Client: My target is a tetratricopeptide protein, TPR_2, from Methanomicrobiales, possibly just one domain of it: MFWREIELNPEEPAIWDNLGDCYEMIGESEKAIEAYFRSIELGLEDPEVYMRLADLLISQGDYEESLELFDLIITMTPDDAEVWKVRADILYELSRYSEALESVNTG

My starting nanobody, numbered sequentially along the chain, is: QVQLVESGGGSVQAGGSLRLSCAASGNISSFKAMGWFRQGPGKEREGVASILISHGITYYTDSVKGRFTISQDNAKNTIYLQMNSLKPEDTAMYFCAGSKRLKFPFLEPENYDYWGRGTQVTVSS

The predicted pose of the binder on its target:
């Protein structure tokens, strides 16, 4: 675990990202969510961290918040068709069907 | 339209404490983030503390860490700022703010769309 390193290096976004991965692997989803939010707040602009956070939020039923994260991911990787497809899936789960169709067609 | 109304400001001597409240006219669970911001005389508005409403995750500017605590009471649709060990440099108009979208970073005033009218905090030496 990287929690001792966080006590020594709390401003390093990569360490919070690594801690989030560890919490995810041991099933501590709420702690993983917090670690990923902290990593992003400290300036990590890695779409993979945003996607891992969004996937955790989906698993907890937080589709609206996950959608907001995917909208941010799209600003980083607008040409990634898979991102647009997952966004459409989230919109479908929210019963926002016309937006889901537009997301698929944009991707 | 959700309205934000701050209260609890006032005058206090250095080393004292104040607790600010921000009551929302609607459900604060509709906000992704809420926070406290301040503007001192001749200064730009700056972030003090923020909280992710659904997650309870908090952020603080360095100058208030260990002295200020942001908290929420969803049943009362209110957030609080407990301000301990107050210093003259904490003198400012304090504003409550909210955002219904995730916008990073959470201490940046430009990322908030809903604002209260402010409450004055004055700390005398």
């Amino acid at each position: 675990m990287f929690w001792r390193e966080i006590e020594l290096n709390p401003e390093e976004p990569a360490i919070w990202d690594n801690l989030g991965d560890c919490y995810e692997m041991i099933g501590e989803s709420e702690k993983a969510i917090e670690a990923y939010f902290r990593s992003i707040e400290l300036g990590l602009e890695d779409p993979e961290v945003y996607m891992r956070l969004a996937d955790l939020l989906i698993s907890q039923g937080d589709y609206e918040e996950s959608l907001e994260l995917f909208d941010l991911i799209i600003t980083m990787t607008p040409d990634d068709a898979e991102v647009w497809k997952v966004r459409a899936d989230i919109l479908y789960e929210l019963s926002r069907y016309s937006e889901a169709l537009e997301s698929v067609n944009t991707g | 339209q959700v309205q934000l109304v701050e209260s609890g400001g006032g005058s206090v001597q250095a080393g004292g404490s104040l607790r600010l409240s921000c009551a929302a006219s609607g459900n604060i669970s509709s906000f992704k983030a809420m926070g406290w911001f301040r503007q001192g005389p001749g200064k730009e508005r700056e972030g003090v503390a923020s909280i992710l409403i659904s997650h309870g995750i908090t952020y603080y500017t360095d100058s208030v860490k260990g002295r200020f605590t942001i908290s929420q009471d969803n049943a009362k649709n209110t957030i609080y700022l407990q301000m301990n060990s107050l210093k003259p440099e904490d003198t400012a108009m304090y504003f409550c703010a909210g955002s219904k979208r995730l916008k990073f970073p959470f201490l940046e005033p430009e990322n908030y769309d809903y604002w209260g009218r402010g409450t004055q905090v004055t700390v005398s030496s």

How does it sit?

Consultant: Every structure and outcome here is computed, not measured. The nanobody lies against the target's helices. In CDR2, Leu52, His55 and Ile57 gather around the target's Phe37. From CDR3, Leu102 and Phe104 reach a hydrophobic patch formed by the target's Phe37, Ile40, Leu69 and Leu72. Acidic target residues border it, including Glu41, Glu65 and Glu68.

Client: What does Phe104Trp+Leu107Phe do in the opening round?

Consultant: Phe104 rests on the target's Phe37, Ile40 and Leu72, while Leu107 grazes its Glu41. Predicted affinity falls sharply, and no reliable pose emerges. The larger rings may not fit, though either could be responsible.

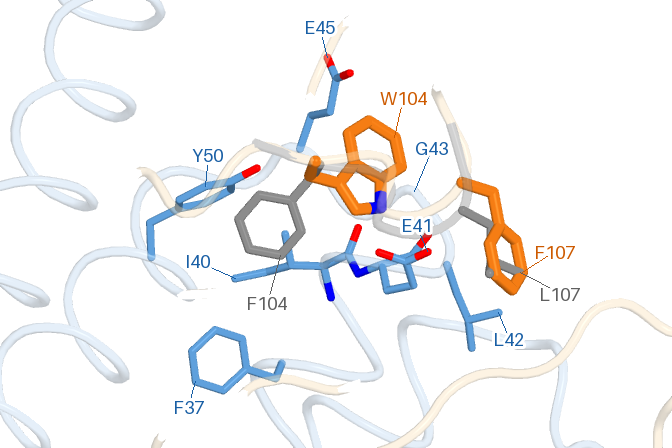
Phe104Trp+Leu107Phe overlaid on the earlier pose near target Phe37, Ile40 and Glu41, with old side chains gray, new ones orange and target residues blue. Here and below, any dashes link polar atoms that lie close in one sampled model; the text goes by what most predictions agree on, which may be fewer bonds.

Client: And Leu107Arg alone?

Consultant: Leu107 makes only that glancing contact with the target's Glu41. The change is a predicted gain and becomes the working design. Arg107 forms a salt bridge and hydrogen bonds with Glu41, so a long, positive side chain appears to suit this acidic edge. Elsewhere, the binder's Lys32 gains a salt bridge to the target's Glu68.

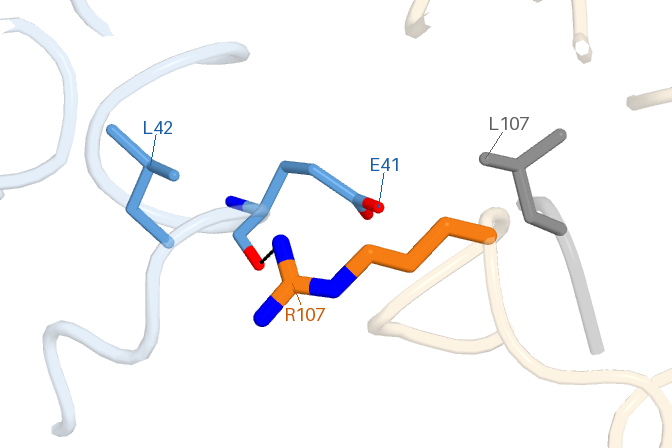
Leu107Arg beside target Glu41 and Leu42.

Client: What about His55Tyr+Lys103Arg?

Consultant: His55 touches the target's Phe37 and hydrogen-bonds to its Glu65; Lys103 has no steady partner. Predicted affinity rises, and both changes carry forward. Tyr55 lies against the target's Ile33, Phe37, Leu57, Asp62 and Glu65, hydrogen-bonding to Asp62, while the binder's Lys32 switches to Glu65. Arg103 makes no lasting contact, so tyrosine's broader reach is the likelier explanation, though it is not isolated.

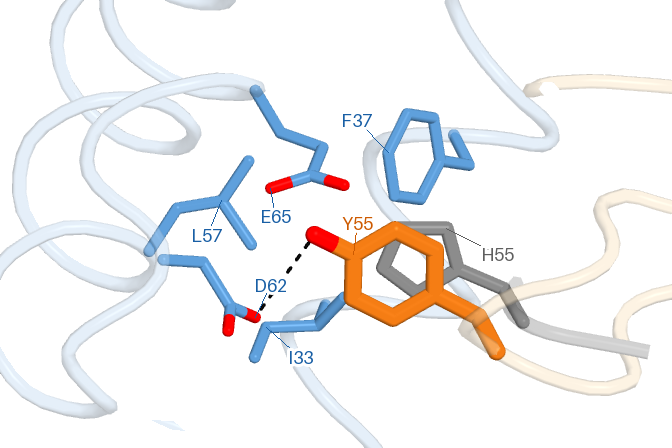
His55Tyr among target Ile33, Phe37, Leu57, Asp62 and Glu65.

Client: How does Phe104Trp+Phe106Lys compare with that working design?

Consultant: Phe104 covers the hydrophobic patch, and Phe106 leans on the target's Glu41, also binding it through a backbone hydrogen bond. The predicted loss is large. Trp104 touches Glu41 in place of Leu72, and Lys106 keeps only the backbone bond, forming no salt bridge. Poorer packing at either position could explain it.

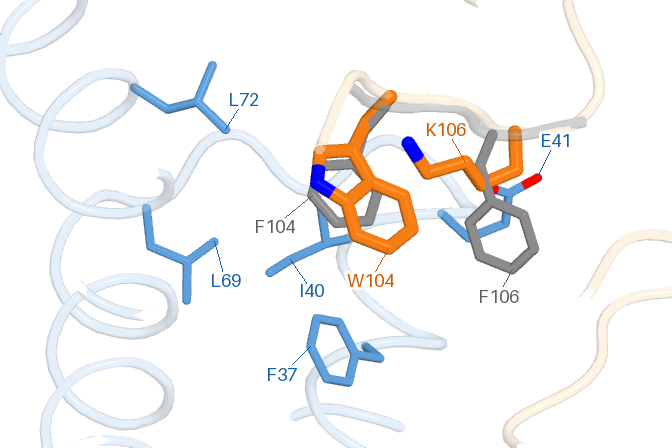
Phe104Trp+Phe106Lys with target Phe37, Ile40, Glu41 and Leu72.

Client: Suppose the changes are Leu52Arg+Phe106Tyr.

Consultant: Leu52 sits against the target's Phe37, and Phe106 against its Glu41. This variant ranks far worse. Tyr106 keeps the old contacts and Arg52 adds a salt bridge to the target's Glu65, but the binder loses Arg107's bridge to Glu41 and Leu102's backbone bond to Glu68. The new charge pair may come at the expense of CDR3's fit.

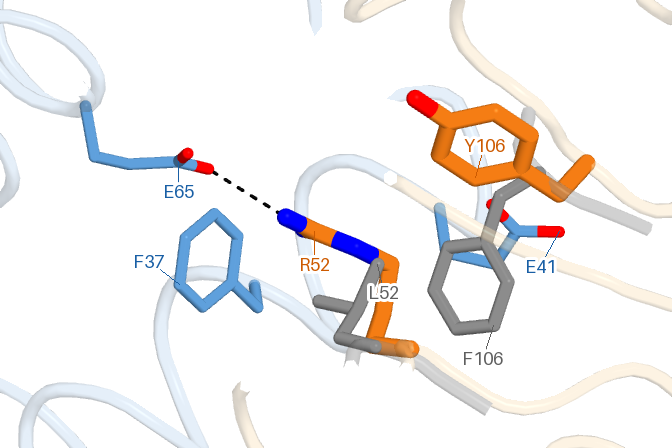
Leu52Arg+Phe106Tyr near target Phe37, Glu41 and Glu65.

Client: Where does Tyr59Glu+Pro105Gly lead?

Consultant: Tyr59 and Pro105 each just brush the target's Glu41. Predicted affinity falls steeply. Glu59 pairs with the target's Arg38 and Gly105 makes a backbone bond to Glu41, but Arg107 loses its hydrogen bonds there. Removing proline may loosen the loop, or the added acid may sit poorly beside Glu41.

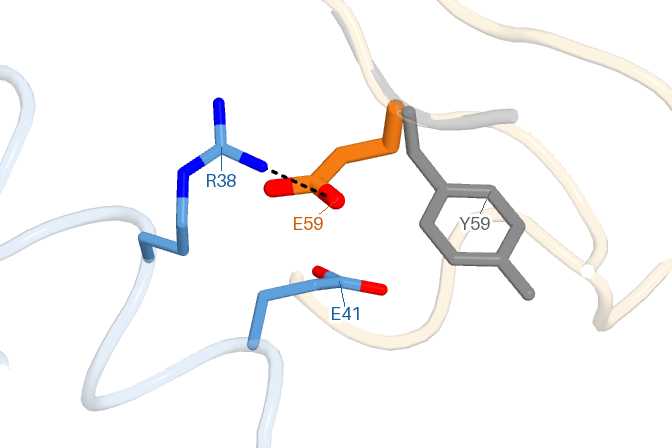
Tyr59Glu beside target Arg38 and Glu41.

Client: What happens with just Phe104Asn?

Consultant: Phe104 bridges the target's Phe37, Ile40 and Leu72. Replacing it is predicted to be very harmful, leaving no dependable pose. This round isolates the position: a small, polar amide probably cannot cover the hydrophobic surface as the phenyl ring does.

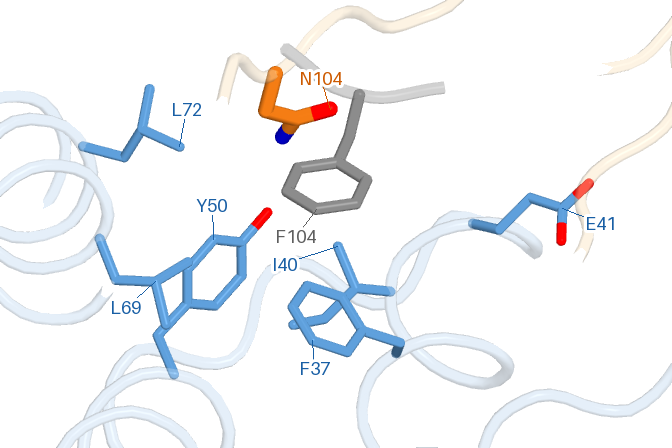
Phe104Asn with target Phe37, Ile40, Leu69 and Leu72.

Client: And Tyr55Arg+Pro105Tyr?

Consultant: Tyr55 spans the target surface from Ile33 and Phe37 to Asp62 and Glu65, while Pro105 hardly reaches Glu41. The result is a much poorer predicted binder whose placement is uncertain. Losing the ring at 55 or the backbone restraint at 105 could each be the cause.

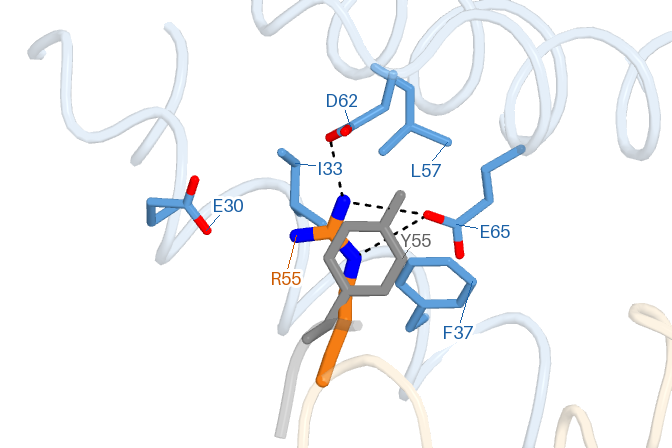
Tyr55Arg near target Phe37, Leu57, Asp62 and Glu65.

Client: How about Phe104Tyr+Phe106Val?

Consultant: Phe104 contacts the target's Phe37, Ile40 and Leu72, and Phe106 its Glu41. The pair brings a large predicted loss. Both new residues keep the same partners, so the contacts do little to explain it. A hydroxyl may be unwelcome on the hydrophobic patch, or branched valine may strain the loop.

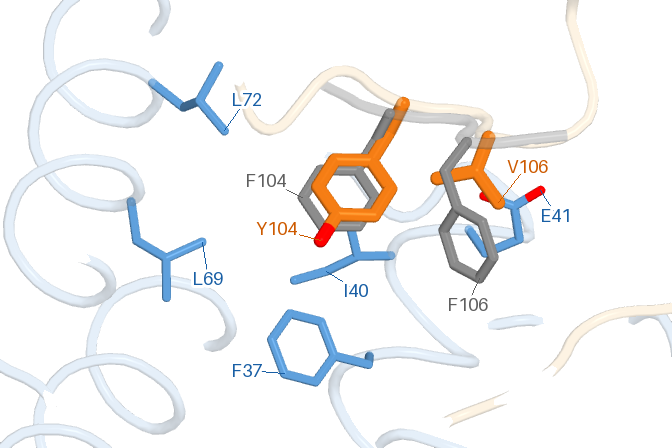
Phe104Tyr+Phe106Val against target Phe37, Ile40, Glu41 and Leu72.

Client: What comes of Thr58Val+Arg107Ala?

Consultant: Thr58's backbone hydrogen-bonds to the target's Arg38, and Arg107 holds its Glu41 in several ways. Predicted affinity falls. Both positions keep their backbone bonds, but alanine gives up the side-chain contacts, including the salt bridge. That fits arginine's earlier predicted benefit, although Val58 may contribute.

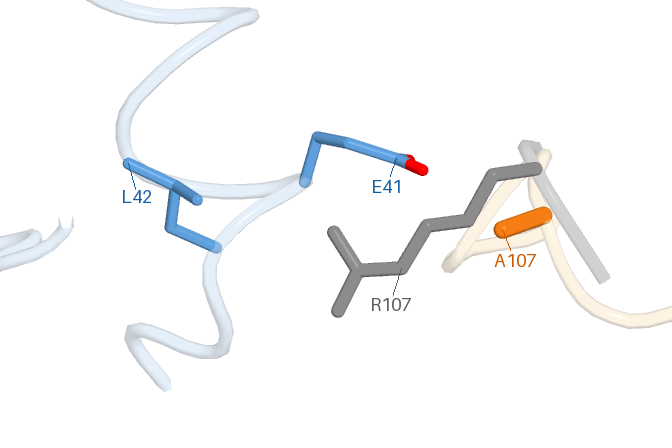
Thr58Val+Arg107Ala, showing position 107 beside target Glu41 and Leu42.

Client: And Tyr55Met+Pro105Tyr?

Consultant: Tyr55 supplies broad packing and a hydrogen bond to the target's Asp62; Pro105 skims its Glu41. The variant ranks far worse, without a trustworthy pose. Methionine offers neither ring nor hydroxyl, but both replacements of Tyr55 come with Pro105Tyr, which could account for both results.

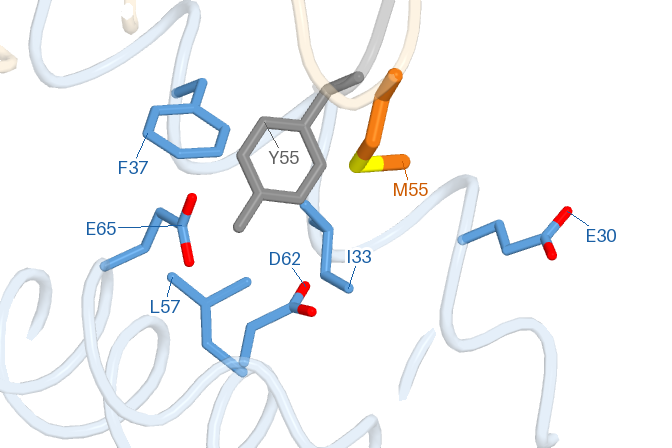
Tyr55Met overlaid on the earlier pose near target Phe37, Leu57, Asp62 and Glu65.

Client: What does Ala33Ile+Phe106Met do?

Consultant: The binder's Ala33, in CDR1, has no steady target contact, and Phe106 lies on the target's Glu41. This is a better predicted binder and becomes the working design. Ile33 still has no partner and Met106 keeps the old contacts. However, the binder's Tyr59 and Pro105 now press on Glu41, and Arg101 gains a salt bridge to the target's Asp71. Either change might help the loops settle.

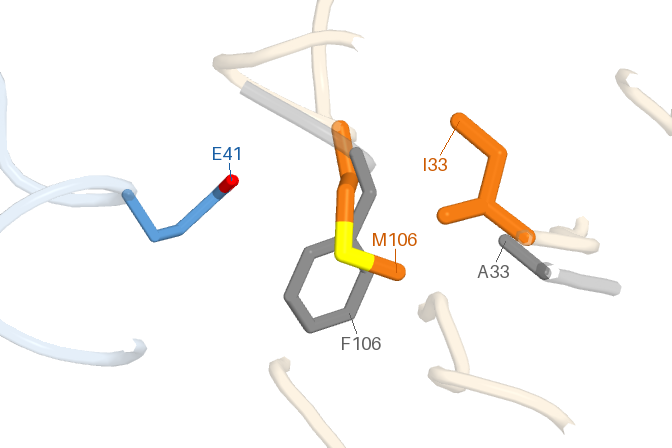
Ala33Ile+Phe106Met, with target Glu41.

Client: From there, what about Lys32His+Leu102Lys?

Consultant: Lys32 pairs with the target's Glu65. Leu102 touches its Glu65, Glu68 and Leu69, with a backbone bond to Glu68. Predicted affinity falls a long way, and the model finds no convincing pose. Histidine probably weakens the charge pair, while lysine may be a poor neighbour for Leu69 despite the nearby acids.

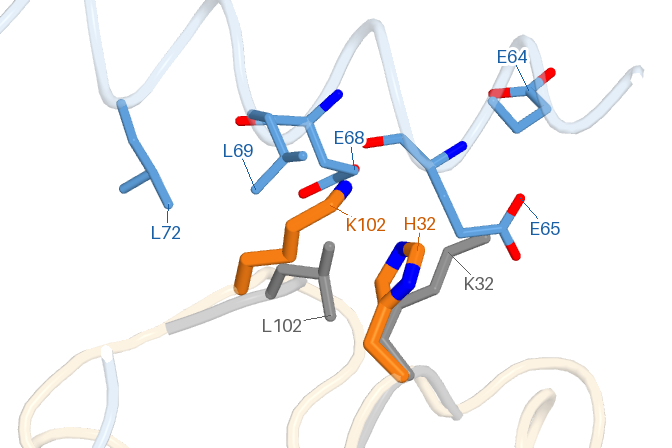
Lys32His+Leu102Lys overlaid on the earlier pose near target Glu65, Glu68 and Leu69.

Client: How does Tyr59His+Arg101Asn fare?

Consultant: Tyr59 now lies on the target's Arg38 and Glu41 and hydrogen-bonds to the backbone of Phe37 and Arg38. Arg101 forms salt bridges with the target's Glu68 and Asp71. The changes are predicted to be harmful. His59 retains only Glu41 contact and Asn101 scarcely reaches Glu68, so the lost polar bonds are a plausible cause.

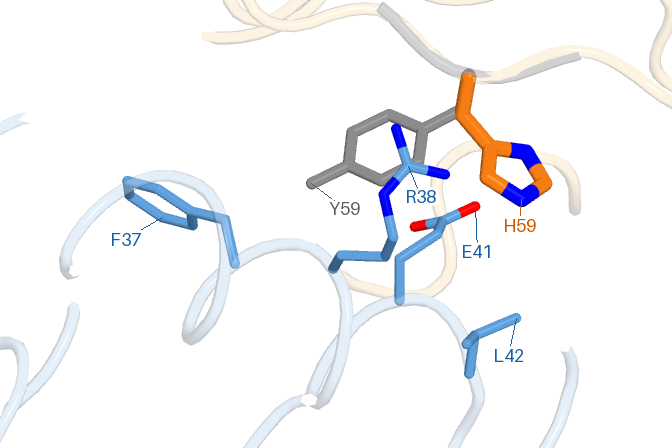
Tyr59His near target Phe37, Arg38 and Glu41.

Client: And Lys32Thr+Leu52Arg?

Consultant: Lys32 has its bridge to the target's Glu65, and Leu52 rests on Phe37. There is a large predicted loss, with no reliable placement. Threonine cannot form that bridge, and arginine puts charge beside a hydrophobic ring. Either may matter, and both positions also appear in earlier poorly ranked pairs.

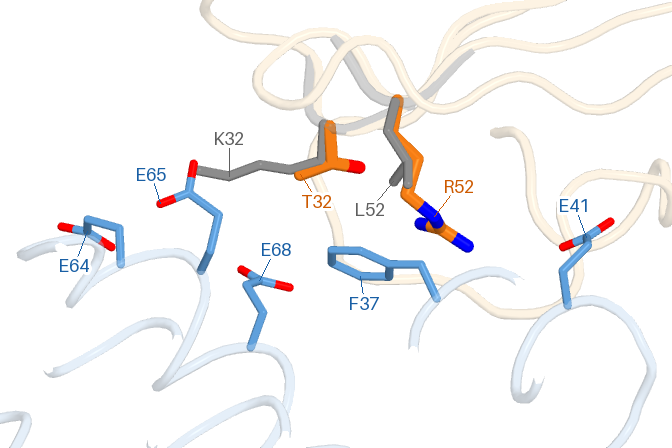
Lys32Thr+Leu52Arg overlaid on the earlier pose near target Phe37 and Glu65.

Client: What about Tyr59Trp+Arg101Ile?

Consultant: Tyr59 bonds to the target's backbone at Phe37 and Arg38, and Arg101 pairs with its Glu68 and Asp71. This ranks far worse. Trp59 touches only Glu41, and Ile101 makes marginal contact with Glu68. Hydrophobic bulk apparently cannot replace those polar bonds, though the two effects are not separated.

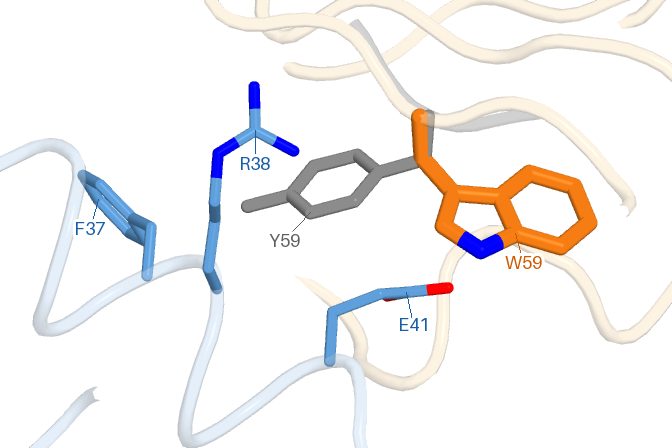
Tyr59Trp near target Phe37, Arg38 and Glu41.

Client: And Leu52Phe+Ile57Lys?

Consultant: Leu52 contacts the target's Phe37, and Ile57 its Glu34. Predicted affinity falls sharply, and the pose becomes uncertain. Phenylalanine may crowd Phe37, or lysine may lose packing that its charge cannot make up for.

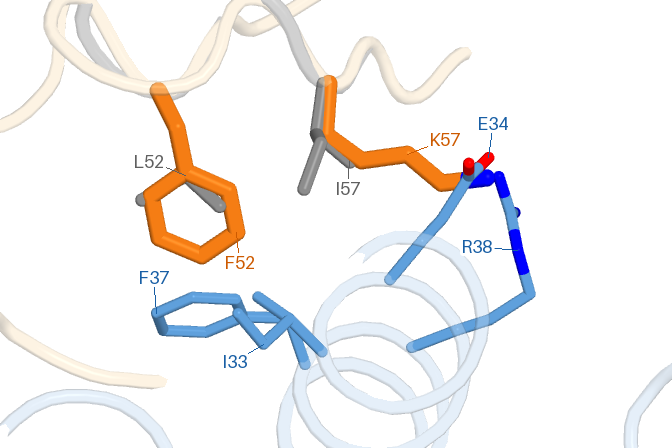
Leu52Phe+Ile57Lys overlaid on the earlier pose near target Glu34, Phe37 and Arg38.

Client: Which design comes out best overall?

Consultant: The one carrying Ala33Ile+His55Tyr+Lys103Arg+Phe106Met+Leu107Arg. It ranks far better than the start, with a confidently predicted interface. Its sequence is: QVQLVESGGGSVQAGGSLRLSCAASGNISSFKIMGWFRQGPGKEREGVASILISYGITYYTDSVKGRFTISQDNAKNTIYLQMNSLKPEDTAMYFCAGSKRLRFPMREPENYDYWGRGTQVTVSS

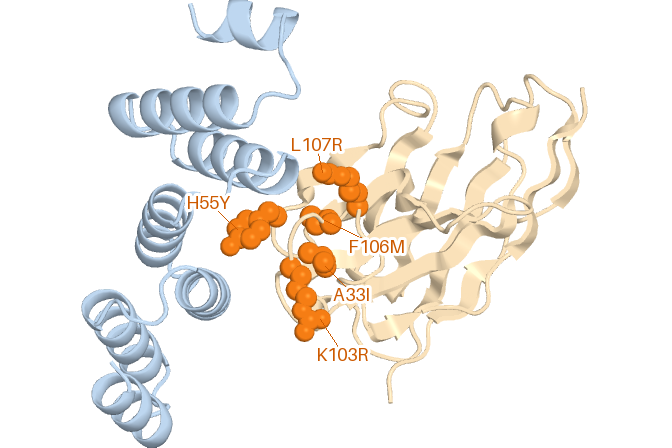
The final complex, with the target pale blue, the binder pale orange and side chains that differ from the start as orange spheres.

Client: So what does this target want from a binder?

Consultant: The predictions favor a snug hydrophobic centre. The binder's Phe104 covers the target's Phe37, Ile40 and Leu72, with Leu52 on Phe37 and Leu102 on Leu69. Beside these, they favor tyrosines that both pack and hydrogen-bond: Tyr55 reaching the target's Asp62, and Tyr59 its backbone at Phe37 and Arg38.

Around the rim, they favor long, positive side chains: Lys32 for the target's Glu65, Arg101 for Glu68 and Asp71, and Arg107 for Glu41. Pro105 and Met106 also fit against Glu41.

They argue against replacing Phe104 with something polar or bulkier, adding charge at binder positions 52, 57 or 102, and giving up Pro105. A new salt bridge is no guarantee of a predicted gain when existing contacts are lost. Only Leu107Arg and Phe104Asn appear alone, so the other preferences are less certain.